Side-chain substitutions in a minibinder against GTP cyclohydrolase I

The site on this marine metagenome GTP cyclohydrolase I posed a problem of mixed chemistry: a largely helical surface on which nonpolar side chains lay among charged, mostly basic ones. A binder had to cover the former while accommodating the latter. All structures were computer models, and all effects on binding were predicted from them rather than measured.

Target sequence: MIIEKNISIRSHCEHHMAPIIGFAHVAYIPSKKVVGLSKLARVVEAFSKRLQTQERLTMQIAKTIMDVLQPRGVAVTIDAIHHCMTNRGIKKERATTITNYFLGAFKEDLSFQNRYLRYINKD

Starting binder sequence: DYRRYMRRYERLRRVLEEQGDSDEILRQARRLLREVRNPRLRRKIEALIDLVEVTKRVKADLASN

Predicted complex (target, then binder):
């Protein structure tokens, strides 16, 4: 599997217009095509520049990669702070929301999913 | 009726999420935009059209290798 970790994201919540700031992790298991790392980062950036929900952003990235590269699987994780949540208390100032979206092998086979999760949580 | 137009908008958004972008979704969204007068709903439809167009550009860039 190929993993690009810690792609910076800056988006805005469509419900509150507040910033969503954090990182995306993108993985795919190649079948025919391998792309340069800058292209995966550009996919993330293009969708994040829009009003979003974090769940929708995660899904849009994953489905776009699946449609174009037709890999054996895609995994996308977003780990981000919602600034509308940071107004509620001290602990929520550091809270992040994690969303995952898995397609193909990552959806159907937990061993791929677990391996991916180990890699993005390394450190 | 605002609710009827809103349901058409939501259906298009669901189709885009489940099946991905298509020229058919873009055509239907543009037709809906011509029919709708409510400014808030018009902005939602415009955002959907932009999403379809952005998705097409991103796919073309990703496929160019």
């Amino acid at each position: 599997m190929i993993i690009e970790k810690n792609i910076s994201i800056r988006s805005h919540c469509e419900h509150h217009m507040a910033p969503i700031i954090g990182f995306a992790h993108v993985a795919y298991i190649p079948s025919k095509k391998v792309v340069g790392l800058s292209k995966l980062a550009r996919v993330v950036e293009a969708f994040s520049k829009r009003l979003q929900t974090q769940e929708r952003l995660t899904m849009q990235i994953a489905k776009t990669i699946m449609d174009v590269l037709q890999p054996r699987g895609v995994a996308v994780t977003i780990d981000a702070i919602h600034h509308c949540m940071t107004n509620r208390g001290i602990k929520k100032e550091r809270a992040t929301t994690i969303t995952n979206y898995f397609l193909g092998a990552f959806k159907e086979d937990l061993s791929f999913q677990n391996r991916y999760l180990r890699y993005i949580n390394k450190d | 009726d605002y609710r009827r137009y809103m349901r058409r908008y939501e259906r298009l958004r669901r189709v885009l999420e489940e099946q991905g972008d298509s020229d058919e979704i873009l055509r239907q969204a543009r037709r809906l935009l011509r029919e709708v007068r409510n400014p808030r709903l018009r902005r939602k439809i415009e955002a959907l059209i932009d999403l379809v167009e952005v998705t097409k550009r991103v796919k073309a860039d990703l496929a160019s290798n």

The 65-residue binder met the target mainly through helix 3, with additional contacts from helix 1. Each design was made from the current lead, initially the starting sequence, and compared with it. Substituted positions always refer to the binder.

The first design combined D to Q at position 50 with K to M at position 59, both in helix 3, and was a predicted regression. Each substitution removed a salt bridge, to target R50 and D67 respectively. The methionine still touched target V68 but no longer T64. Losing two charge pairs was a plausible cause, although their shares could not be separated.

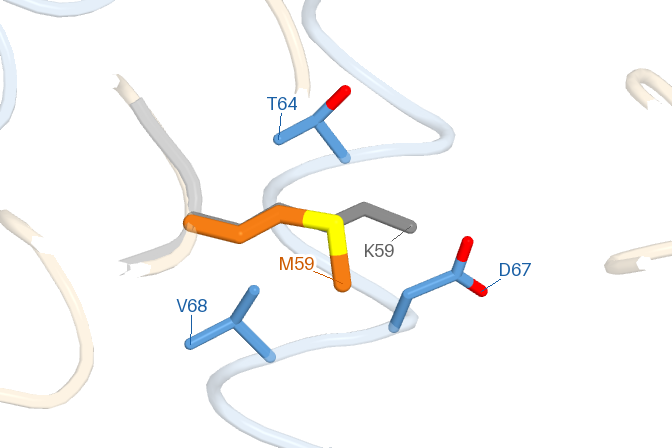
K to M at position 59 beside target T64, D67 and V68, with the old side chain gray, the new one orange and target residues blue. In every panel, a dashed line is a polar contact in that particular model; the text follows the consensus of the predictions, so the two can differ.

R to Q at position 13 in helix 1, with S to N at loop position 64, was expected to leave binding about as it was. Glutamine removed a positive charge near target R56 but scarcely reached that residue, while asparagine lost serine's hydrogen bond to target K39. The effects may have been small or may have cancelled.

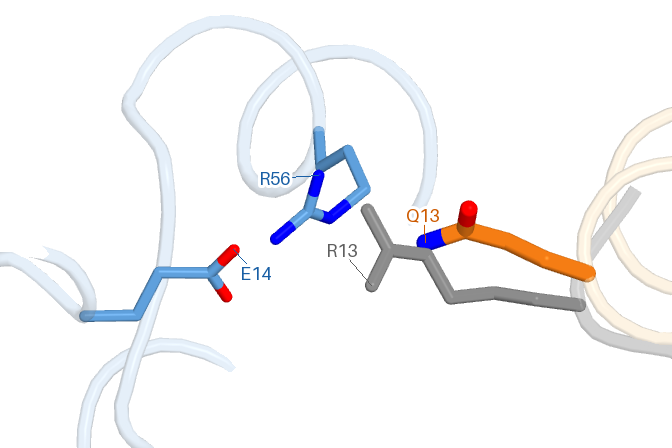
R to Q at position 13, with target E14 and R56.

When helix 3 carried V to A at position 54 and L to F at position 62, predicted affinity fell. Alanine kept contact with target R50 but lost A46. Leucine had nestled among target V35, V43, I65, V68 and L69; phenylalanine gave up I65 and touched K39, suggesting that a flat ring fitted this aliphatic patch differently.

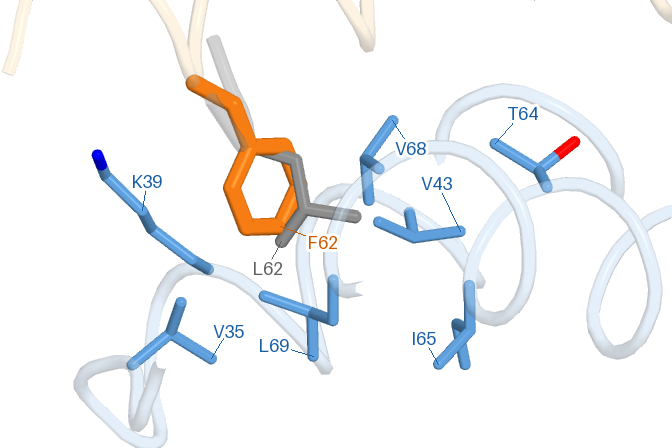
L to F at position 62, with target V35, K39, V43, I65, V68 and L69.

Under R to F at position 13 and T to S at position 55, modelled binding was essentially unaffected. The ring lay against target R56 in place of a like charge, and serine preserved threonine's contact with target F47. The starting sequence remained the current lead.

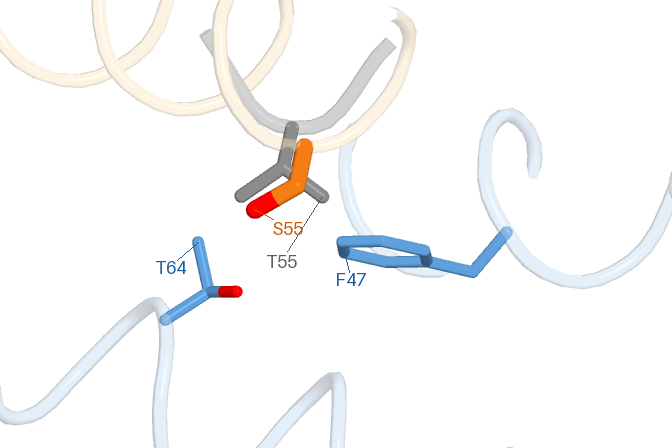
T to S at position 55, with target F47 and T64.

V to A at position 15 and E to L at position 17, both in helix 1, gave a large predicted improvement. Position 15 had no stable target contact before or after. Glutamate at 17 had touched target M59 and hydrogen-bonded to K63 through backbone, whereas leucine packed against M59, Q60 and K63. Binder E18 also gained a salt bridge to target K63, and binder Q19 reached K63 and D67. Leucine probably suited the methionine and the hydrocarbon stems of its neighbours, although it was not tested alone. Both substitutions were carried forward.

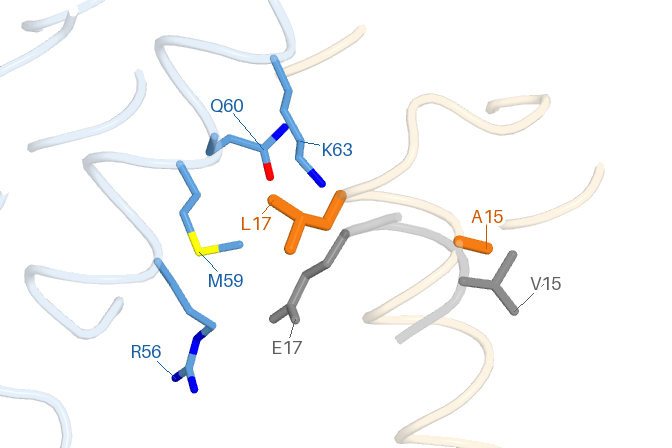
E to L at position 17 and V to A at position 15, with target R56, M59, Q60 and K63.

L to V at position 16 and E to D at position 18 were expected to weaken binding greatly. Valine lost a glancing contact with target Q60, and aspartate kept the salt bridge to K63. Binder L17, however, no longer packed against either target residue, suggesting that shortening its neighbours had disturbed the seating of helix 1.

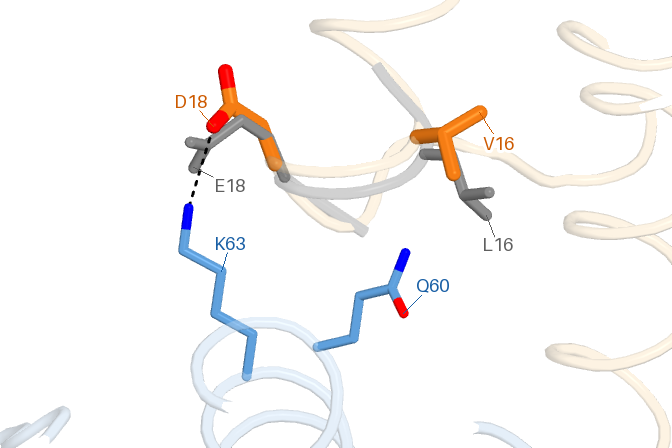
E to D at position 18 and L to V at position 16, with target Q60 and K63.

With L to I at position 51 and V to I at position 54, predicted affinity declined. Position 51 kept target R50 but exchanged F47 for Q52, while position 54 retained A46, F47 and R50. Farther along the helix, binder L62 lost target V35 and L69, so these conservative changes may have shifted distant packing.

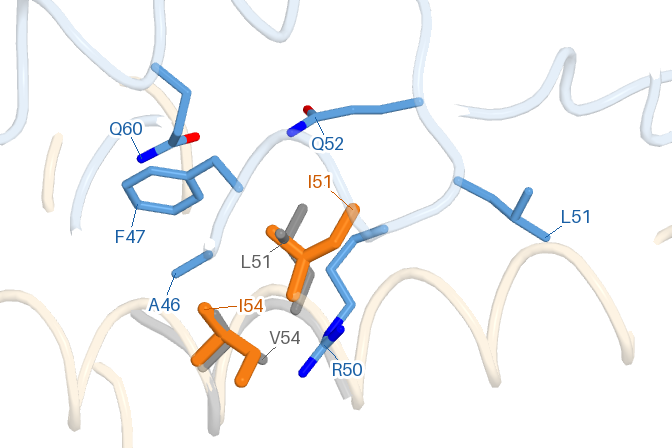
L to I at position 51 and V to I at position 54, with target A46, F47, R50, Q52 and Q60.

Under L to K at position 17 and L to V at position 51, modelled binding was much worse. Lysine kept target M59 but lost packing against Q60 and K63, and the salt bridge from binder E18 disappeared. A positive charge was probably unwelcome beside target K63. The shorter valine also lost target F47 and R50.

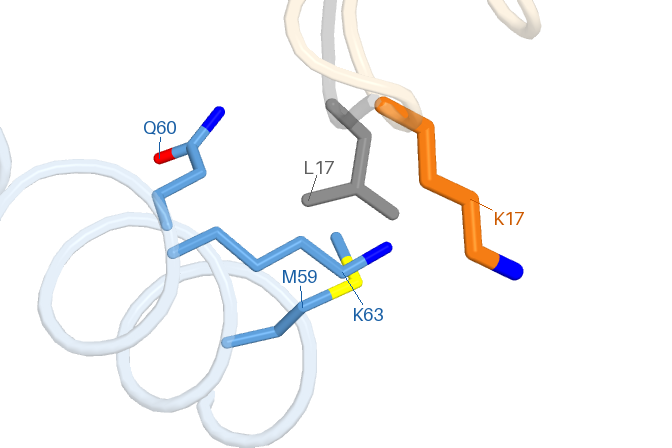
L to K at position 17, with target M59, Q60 and K63.

Q to E at loop position 19, with K to Q at position 59, was a large predicted regression. The first substitution set a negative charge near target D67, and the second removed the salt bridge to it, so both plausibly worked against the same carboxylate. Binder L17 and E18 also lost their side-chain contacts with target K63.

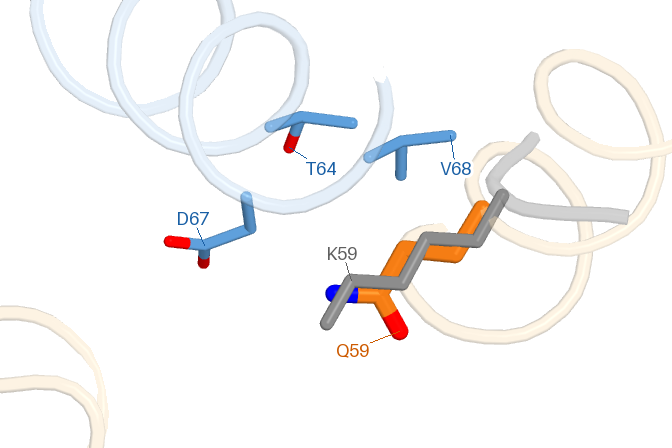
K to Q at position 59, with target T64, D67 and V68.

L to N at position 51 and K to P at position 59 were expected to weaken binding severely. No reliable bound arrangement emerged, so new contacts could not be assigned. Proline lacks both lysine's charge and a backbone amide hydrogen, and may have distorted helix 3.

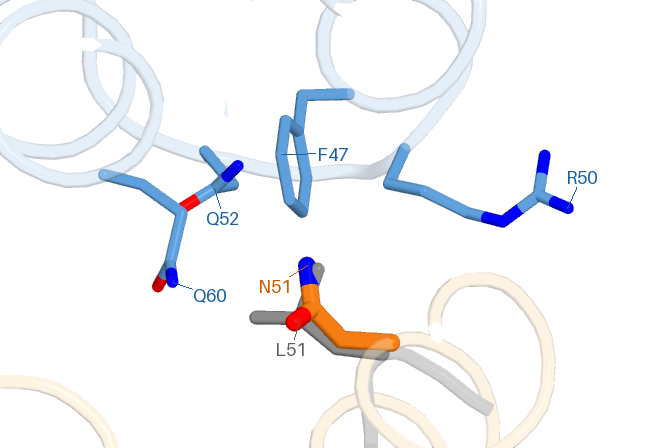
L to N at position 51, overlaid on the earlier design's pose, with target F47, R50, Q52 and Q60.

When the binder carried L to D at position 51 and V to D at position 54, predicted affinity held roughly steady. Both positions lost target F47, but binder D51 still touched target R50 and binder D54 formed a salt bridge with it. Charge pairing may have offset the lost nonpolar packing. The current lead was retained.

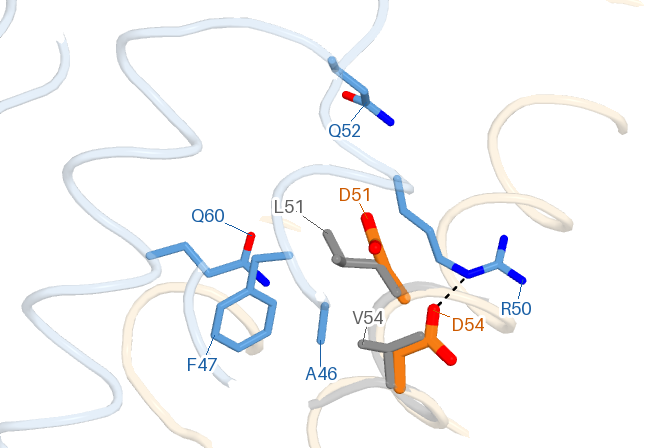
L to D at position 51 and V to D at position 54, with target A46, F47, R50, Q52 and Q60.

Under R to K at position 13 and L to Y at position 16, modelled binding was far worse. Lysine lost contact with target R56, while tyrosine gained a hydrogen bond to Q60. That bond apparently did not compensate for binder L17 losing its packing against target Q60 and K63, or binder E18 losing its salt bridge.

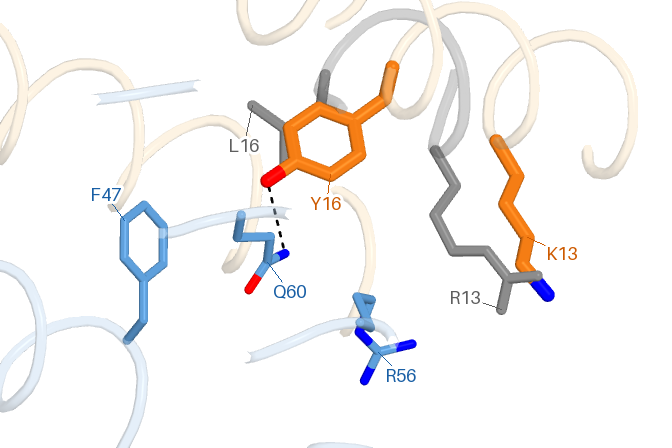
R to K at position 13 and L to Y at position 16, with target F47, R56 and Q60.

E to R at position 18 and L to I at position 62 produced a large predicted regression. Reversing the charge abolished the salt bridge to target K63 and left no stable contact. Isoleucine kept target V43, V68 and L69 but lost V35 and I65, perhaps because it branches closer to the backbone than leucine.

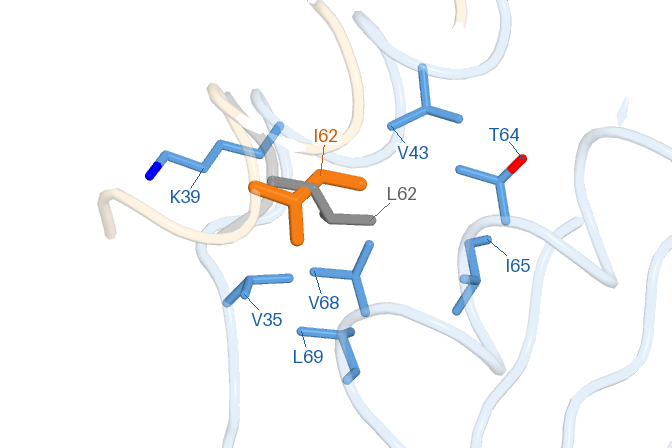
L to I at position 62, with target V35, K39, V43, I65, V68 and L69.

L to F at position 17 and T to I at position 55 were expected to weaken binding greatly. Isoleucine kept contact with target F47. Phenylalanine packed against target M59 and Q60 but met K63 only through a backbone hydrogen bond, and binder E18 and Q19 lost their contacts there. Nonpolar character alone thus seemed insufficient at position 17.

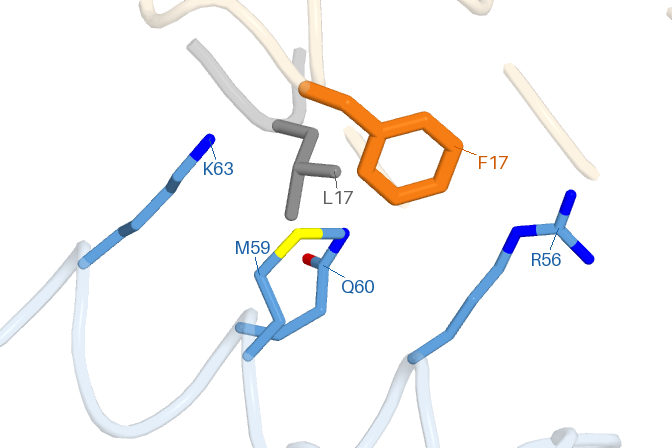
L to F at position 17, with target R56, M59, Q60 and K63.

With V to F at position 54 and R to G at position 57, predicted affinity fell sharply. Phenylalanine retained target A46, F47 and R50, and glycine removed a like charge near R50, so the local contacts did not explain the result. Glycine may have loosened helix 3; elsewhere, binder L17 lost target M59 and Q60.

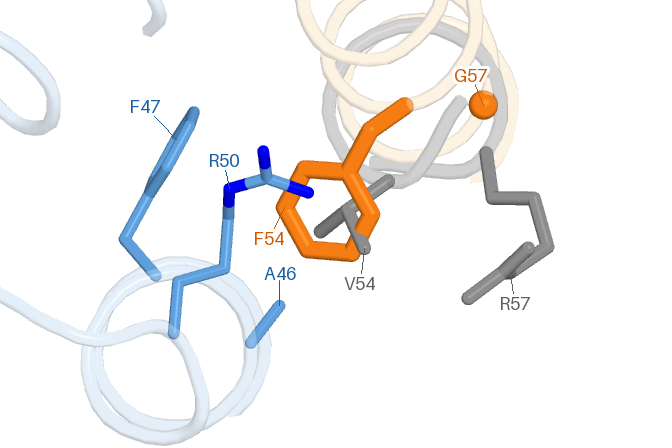
V to F at position 54 and R to G at position 57, with target A46, F47 and R50.

Under R to Q at position 13 and K to R at position 59, modelled binding was better. Glutamine packed against target R56 without charge repulsion. Arginine kept the salt bridge to target D67 and contact with V68, though not T64. New hydrogen bonds joined binder Q19 to target T64 and binder T55 to target Q60, while binder L62 lost target V35. Neither substitution was tested alone, so the gain belonged to the pair, and both were kept.

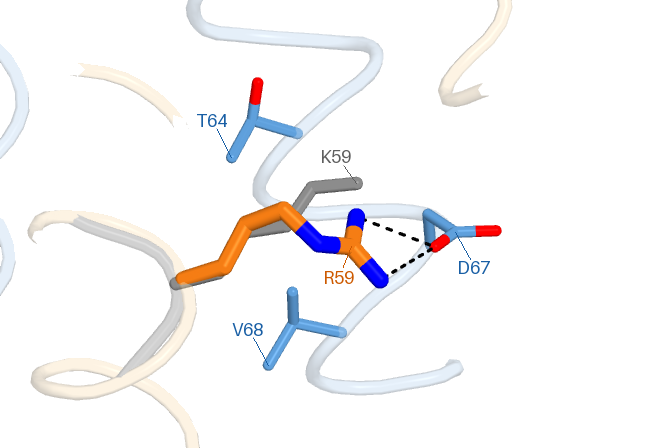
K to R at position 59, with target T64, D67 and V68.

This last design was the best overall, with a confidently modelled interface and predicted binding far better than at the start. It carried Q13, A15, L17 and R59.

Final binder sequence: DYRRYMRRYERLQRALLEQGDSDEILRQARRLLREVRNPRLRRKIEALIDLVEVTKRVRADLASN

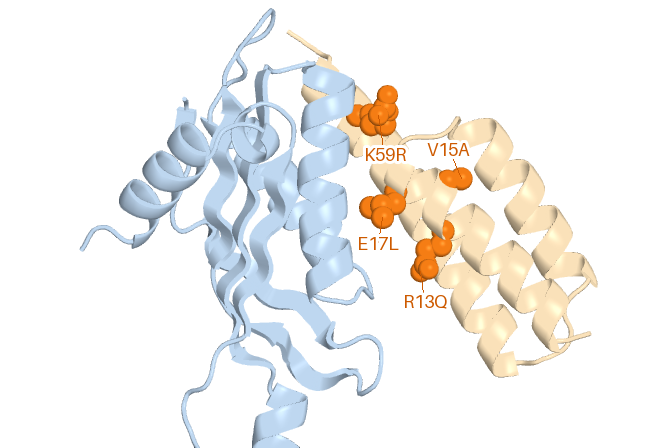
The final complex, with the target pale blue, the binder pale orange and side chains that differ from the start as orange spheres.

Taken together, the predictions favored nonpolar packing bordered by complementary charges. In and just after helix 1, they favored leucine at position 17 against target M59, Q60 and K63, glutamate at 18 paired with K63, and neutral glutamines at 13 and 19 beside target R56 and D67. In helix 3, they favored leucine at 51 and valine at 54 on target F47 and R50, although paired aspartates were tolerated there. They also favored leucine at 62 in the aliphatic patch around target V43, I65 and V68, a positive side chain at 59 for target D67, and aspartate at 50 for target R50. Binder V58 on target V43 and F47, and binder D61 paired with target R42, supported the interface but were never varied.

With the caveat that substitutions always came in pairs, the predictions argued against aromatic rings at 17, 54 or 62, isoleucine or valine replacing leucine at 16, 51 or 62, tyrosine at 16, positive charge at 17 or 18, negative charge at 19, a neutral residue at 59, and proline or glycine within helix 3.